# Reading a nanobody interface with an ABM domain

The starting design is a nanobody modeled against an ABM domain-containing protein from Oceanospirillaceae, lying across a helical patch and the neighboring strands. All structures here are computed, so every effect on binding is a prediction rather than a measurement.

Target: MTDSHLSNTSFLWVSAGLTVPEDKNPQTASEELAKLRLATIEEVGCFQFEVKPHNDNPRKFTLWEKWTDQEALTQHFQEPHTLHYLSLELTQVDYIEKLGDTL

Starting binder: QVQLQESGGGLVQAGGSLRLSCAASGSTSNLKIRGWYRQAPGKQRELVAVIYKESTKYADSVKGRFTISRDNAKNTVYLQMDSLRPEDTAVYYCNALDAETNIKFYWGQGTQVTVSS

Predicted structure:
Amino acid sequence: MTDSHLSNTSFLWVSAGLTVPEDKNPQTASEELAKLRLATIEEVGCFQFEVKPHNDNPRKFTLWEKWTDQEALTQHFQEPHTLHYLSLELTQVDYIEKLGDTL
Amino acid sequence: QVQLQESGGGLVQAGGSLRLSCAASGSTSNLKIRGWYRQAPGKQRELVAVIYKESTKYADSVKGRFTISRDNAKNTVYLQMDSLRPEDTAVYYCNALDAETNIKFYWGQGTQVTVSS
């Protein structure tokens, strides 16, 4: 391998599940999550941020995320677009799993 | 468990200053993201300032006039508000975000800031 192959191939992957509480509108959550996605993919440390609705439950979403490292993820939680979304309290986090690269 | 208690709000003339304080109890982490938000009548709650370690960010409307700071020994964040304007009138909320476990957004009860002309 040459030195030109020294690109960072070690990423922080995240899988998260969200649920819209019964007192919140799932269509509003979907719209605000789409806005969050569009803003998040512009972050320097974000390589992937996908928000997938569940086919069998309109209140559930799965997020597929790829970040440069933990610092990038921490920066994401300081961004105005992220903090705005969280302040709306449209979703609860079912799980967050921080994952390494593919074996 | 995090509980937040705000103080320092009140009535002030335009051009004046106020300092808001937000003491946290039950929190054990200095890595938490802390912030101030405000909500004027009929508007959505909006971010004013956020602090994480030494990093700070401000809404454009307050940059250069407001300063967020943190005293980790007291588990307290402050918002120094200078050159206040009538449009700064709002209920101010402090918050703490635990981004390490289940994404928990903790809110204070709010303190009214009223800026008269």

Numbering runs sequentially along each chain, without an antibody scheme. The binder's I33 (CDR1) and L97, A99 and I103 (CDR3) surround target F77, while its Y52 (CDR2) meets target T74 and Q78. Binder Y37, L47, V50 and F105 cover target L83, and the framework's W107 hydrogen-bonds to target E89.

Each step mutates the incumbent, the best binder so far, and is compared with it.

## Step 1: T101P and I103T

Is the T101P/I103T variant predicted to bind less well than the incumbent?

Result: Yes, less well. In CDR3, T101 has no stable contact, but I103 rests against target F77, V93 and I96. Threonine is smaller and more polar, a plausible mismatch for that hydrophobic patch, and proline restricts the loop. The variant's placement is uncertain, and either mutation could be responsible.

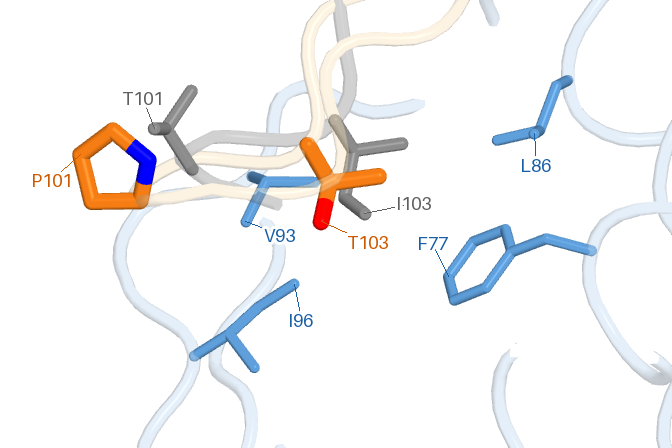
I103T and T101P near target F77, L86, V93 and I96, with old side chains gray, new ones orange and target residues blue. Each close-up shows one of several predicted models, with close polar atoms joined by dashes; the description keeps to bonds found in a majority of the models.

## Step 2: Y52K and T101I

Do Y52K and T101I improve recognition of the target?

Result: No, predicted recognition worsens. The binder's Y52 lays its ring against target T74 and Q78, and a flexible, charged lysine may replace that surface poorly. Without a reliable pose, its effect cannot be separated from that of isoleucine in CDR3.

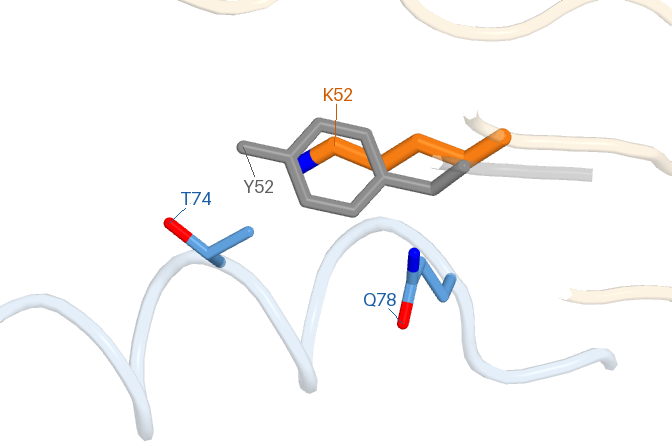
Y52K beside target T74 and Q78.

## Step 3: S55V

If we make S55V, do we lose affinity?

Result: Yes, predicted affinity falls. S55 in CDR2 only grazes target Q78, and the variant has no dependable pose, so contacts do not explain the loss. Branched valine may suit the loop less well than serine.

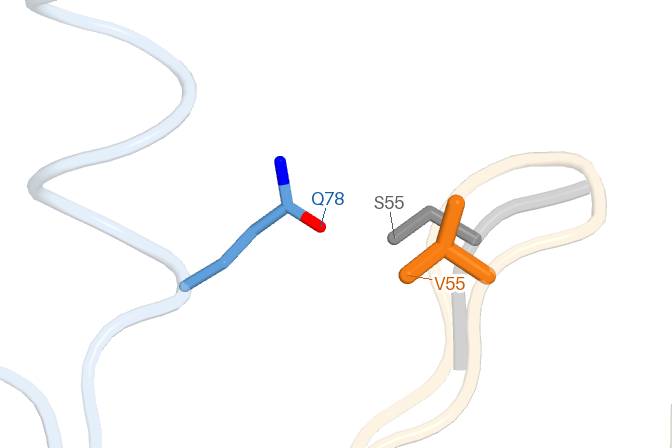
S55V near target Q78.

## Step 4: T101R

Following T101R, how does the binder compare with the incumbent?

Result: It is predicted to bind comparably. The binder's T101 has no consistent partner, which may be why a long, charged replacement matters little, although the variant's pose is uncertain. The starting design stays.

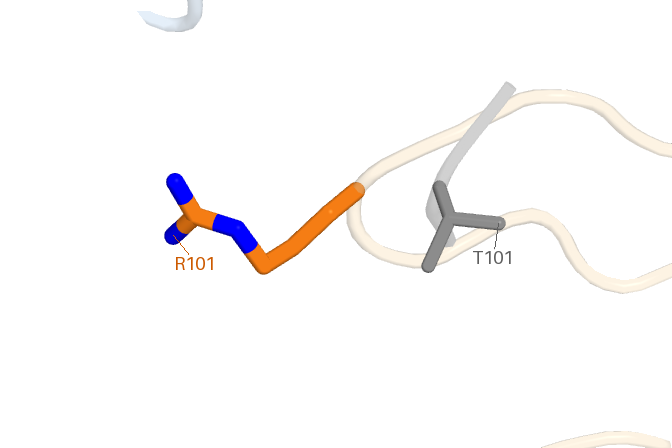
T101R, with no target residue close enough to draw.

## Step 5: Y52D and I103V

Is the Y52D/I103V variant worse at binding?

Result: Yes, it is predicted to be worse. Aspartate replaces the ring beside target T74 and Q78, and valine shortens the side chain facing target F77, V93 and I96. Both could reduce packing, but no trustworthy pose confirms this.

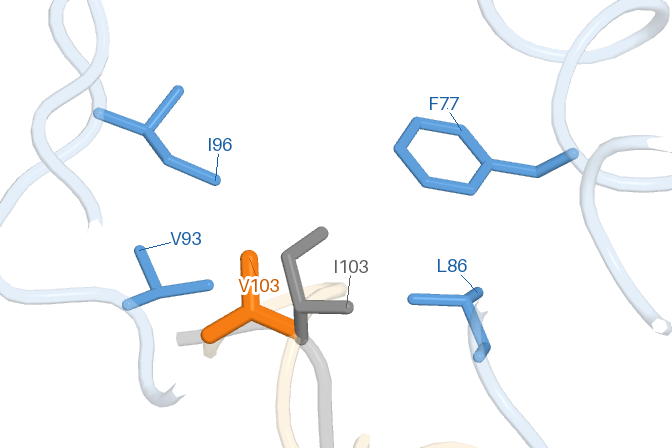
I103V laid onto the earlier design's pose, near target F77, L86, V93 and I96.

## Step 6: Y52L

Does Y52L leave binding intact?

Result: No, it impairs predicted binding. This time the binder's Y52 changes alone. The new pose is unresolved, but the loss suggests that hydrophobicity is not enough beside polar target T74 and Q78, where tyrosine's flat ring or hydroxyl may matter.

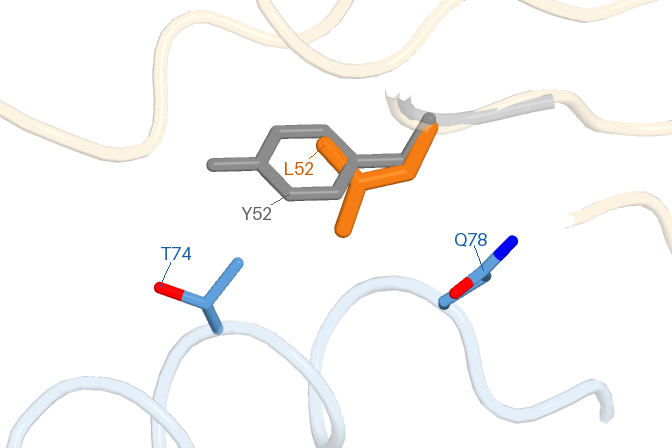
Y52L beside target T74 and Q78.

## Step 7: S55R and F105A

Does the S55R/F105A variant bind less well than the incumbent?

Result: Yes, weaker binding is predicted. F105 in CDR3 covers target L83 and L86, which alanine is probably too short to do. Arginine also adds bulk and charge at the edge of CDR2, and with no secure pose the cause stays open.

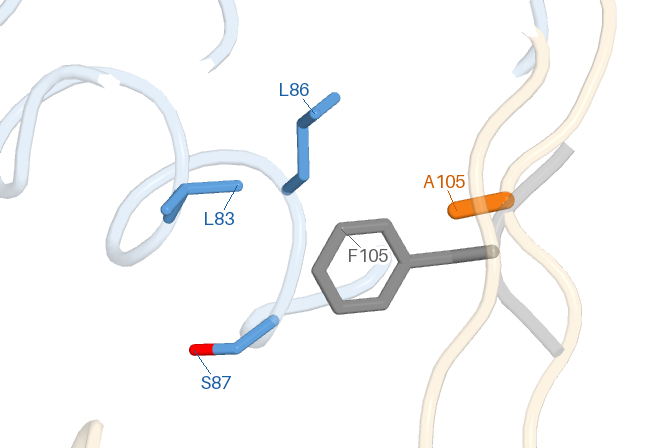
F105A opposite target L83, L86 and S87.

## Step 8: I103R

Does I103R confer improved recognition?

Result: Yes, predicted recognition improves. Like isoleucine, the binder's R103 packs against target F77 and I96. It gives up target V93 but forms a salt bridge with E65 on a target strand. Arginine seems to suit this site because its hydrocarbon stem crosses the nonpolar patch while its charged tip reaches an acid. This variant becomes the incumbent.

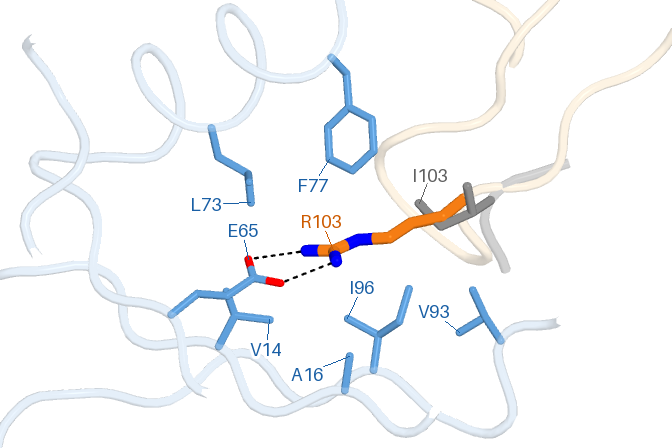
I103R among target V14, A16, E65, L73, F77, V93 and I96.

## Step 9: A99P and F105M

If we make A99P and F105M, do we lose affinity?

Result: No, the predicted gain is large. In CDR3, P99 keeps alanine's contact with target F77, and M105 meets target L83, L86 and S87 as phenylalanine does in the incumbent. Elsewhere, binder S55 gains a hydrogen bond to target Q78, and binder R103 reaches target V93.

The mutated residues keep their partners, so the benefit may lie in fit: proline could steady the loop, and flexible methionine could settle better against the leucines. Neither is tested alone, and both are carried forward.

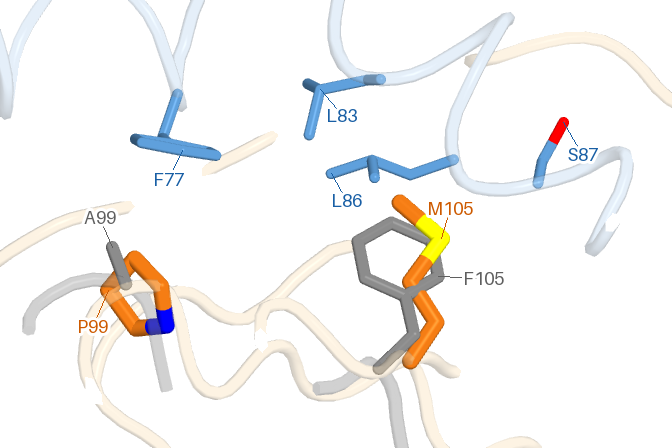
F105M and A99P against target F77, L83, L86 and S87.

## Step 10: K57W and T101G

Following K57W and T101G, how does binding compare with the incumbent's?

Result: It is predicted to be better. K57 in CDR2 only brushes target Q75 and Q78, whereas W57 lies against target P80, and aromatic rings often pair well with proline. Binder G101, like threonine, scarcely reaches target I96, but may let CDR3 adjust. Binder P99 now meets target T74 and binder E100 meets target Q70, while the S55 hydrogen bond disappears. The credit cannot be divided, and both mutations join the incumbent.

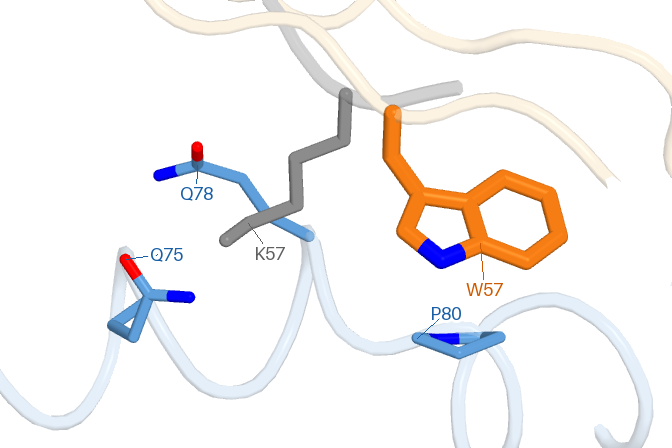
K57W near target Q75, Q78 and P80.

## Step 11: V50N and R103Y

Is the V50N/R103Y variant worse at binding?

Result: Yes, it is predicted to be far worse. Binder Y103 still touches target F77 and I96, but loses V93 and the salt bridge to E65. In CDR2, N50 puts a polar amide against target L83, formerly met by valine. Binder I33 also leaves target F77 and Q78, and binder L97 leaves target L86. New contacts, including hydrogen bonds from binder R34 to target Q78 and the F77 backbone, evidently do not compensate.

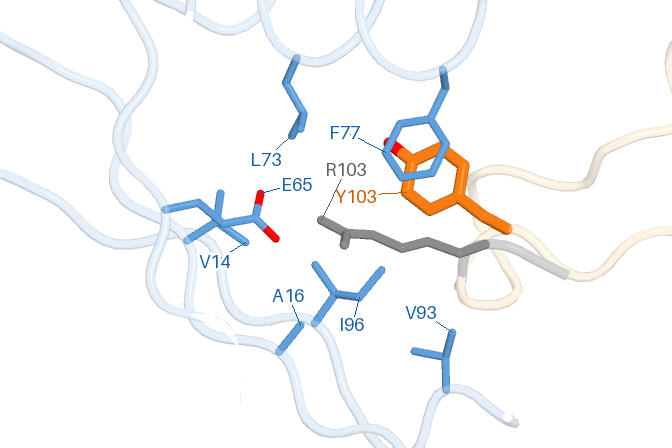
R103Y among target V14, A16, E65, L73, F77, V93 and I96.

## Step 12: Y52W and R103Y

Do Y52W and R103Y leave binding intact?

Result: No, they greatly impair predicted binding. Binder W52 retains tyrosine's partners, target T74 and Q78. Binder Y103 covers target F77, V93 and I96 and adds L86, but has no charge to pair with target E65. The lost salt bridge, shared with the previous step, is a likely cause, although the larger ring in CDR2 may contribute.

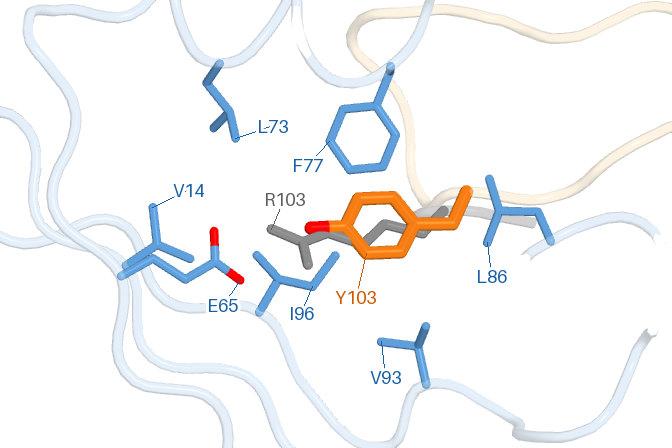
R103Y near target V14, E65, L73, F77, L86, V93 and I96.

## Step 13: P99A and R103I

Does the P99A/R103I variant bind less well than the incumbent?

Result: Yes, less well by prediction. Both CDR3 positions revert to their starting residues. A99 meets target F77 in place of T74, and binder E100 leaves target Q70. Binder I103 keeps the hydrophobic contacts and adds target L86, but forfeits the salt bridge. Again, wider nonpolar coverage does not appear to replace the charge pair, though losing proline may also count.

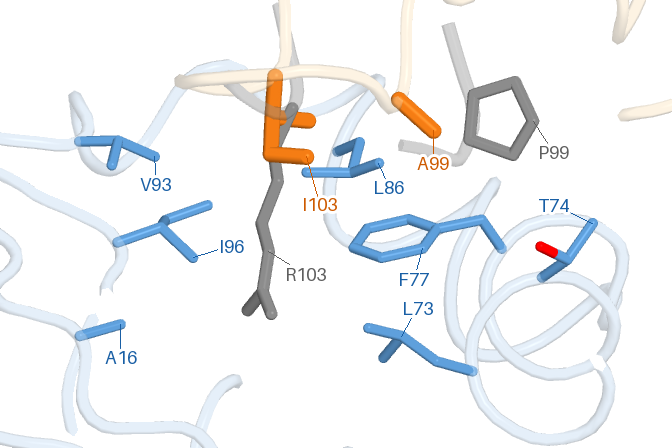
R103I and P99A near target A16, L73, T74, F77, L86, V93 and I96.

## Step 14: L97M

Does L97M improve recognition?

Result: No, predicted recognition worsens. L97 in CDR3 spans target F77 and L86, whereas methionine keeps only F77, and binder R103 slips away from target V93. Both side chains are hydrophobic, so leucine's branched shape probably fills this space better.

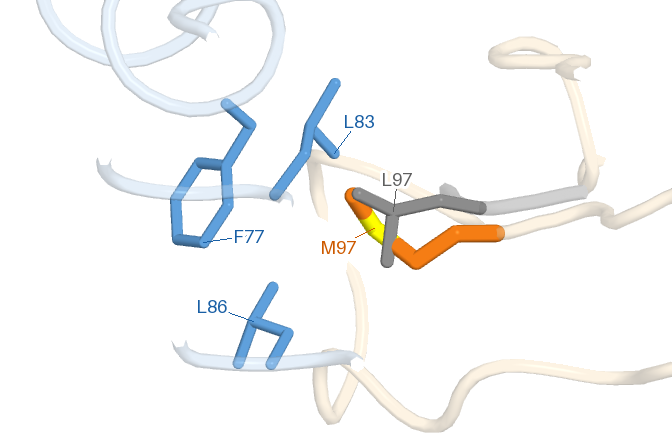
L97M near target F77, L83 and L86.

## Step 15: V50L and G101F

If we make V50L and G101F, do we lose affinity?

Result: Yes, predicted affinity falls sharply. Binder L50 keeps target L83 and adds Q78, while binder F101, like glycine, hardly touches target I96. Meanwhile the binder's Y37, L47 and P99 lose target S87, P80 and T74, respectively. Added bulk in CDR2 or lost backbone freedom in CDR3 could be shifting the fit.

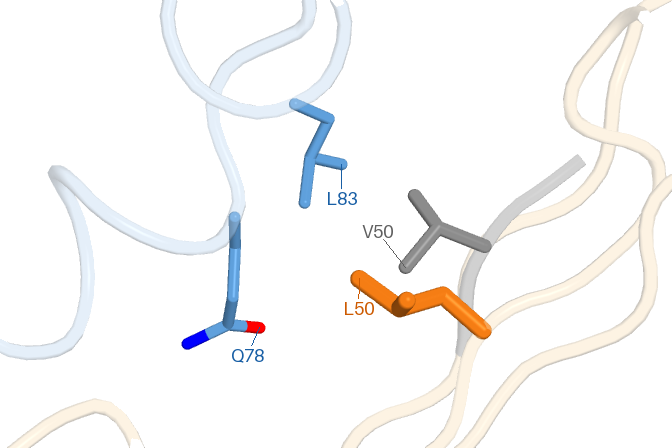
V50L beside target Q78 and L83.

## Step 16: V50I and W57M

Following V50I and W57M, how does the binder compare with the incumbent?

Result: It is predicted to bind worse. Binder I50 adds target Q78 to valine's L83 contact, and binder M57 still meets target P80, though without a ring. Binder I33 loses target Q78, and binder L47 again loses target P80. That repeat suggests that enlarging V50 displaces its neighbors, but neither step isolates it.

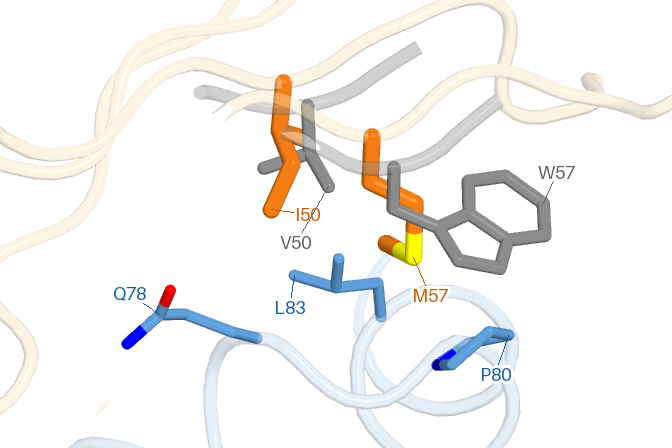
V50I and W57M near target Q78, P80 and L83.

## Step 17: S55Y and P99K

Is the S55Y/P99K variant worse at binding?

Result: Yes, it is predicted to be far worse. Binder Y55, like serine, only skims target Q78. Binder K99 keeps proline's packing on target T74, hydrogen-bonds to it and also reaches target F77. Binder E100 trades target Q70 for a salt bridge with target K98, and binder I33 loses target Q78. The contacts alone do not explain so large a drop, which may reflect a looser CDR3 or tyrosine's bulk in CDR2.

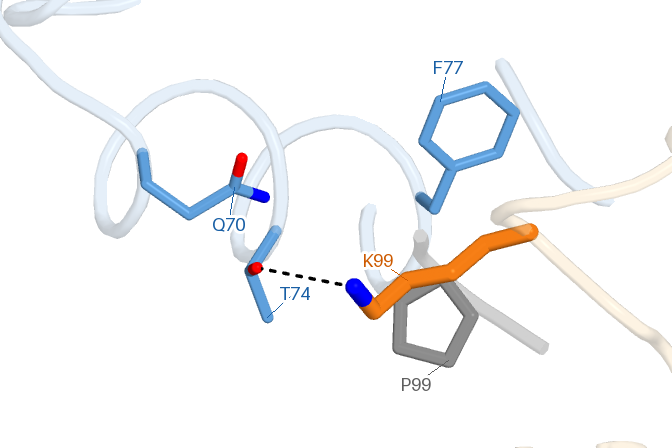
P99K near target Q70, T74 and F77.

## What this target wants from a binder

The best design is the incumbent from step 10, carrying K57W, A99P, T101G, I103R and F105M. Its modeled interface is confident, and it is predicted to bind far better than the start.

Final binder: QVQLQESGGGLVQAGGSLRLSCAASGSTSNLKIRGWYRQAPGKQRELVAVIYKESTWYADSVKGRFTISRDNAKNTVYLQMDSLRPEDTAVYYCNALDPEGNRKMYWGQGTQVTVSS

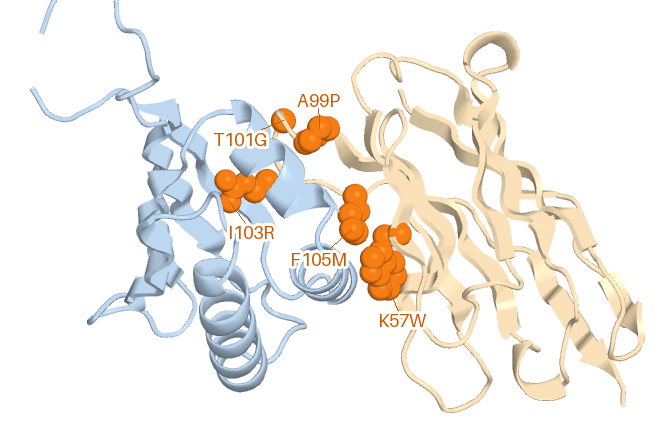
The final complex, with the target pale blue, the binder pale orange and side chains that differ from the start as orange spheres.

The predictions favor close hydrophobic packing around target F77, L83 and L86, supplied by the binder's I33, L47, a compact V50, a branched L97 and a flexible M105. At binder position 103 they favor arginine, which covers target F77, V93 and I96 while pairing with E65. This is the only gain traced to a single mutation.

Around that core, they favor binder Y52 against target T74 and Q78, with the framework's Y37 and W107 kept against target S87 and E89. The binder's aromatic W57 on target P80, its loop-restraining P99 and its small G101 also belong to the favored design, though each, like M105, arrives as half of a pair.

The predictions argue against removing the charge at binder position 103, replacing Y52 or L97, and putting valine at 55. More tentatively, they disfavor a larger or polar residue at 50 and alanine at 105. Extra contacts are no guarantee, since several variants add them and are still predicted to bind less well.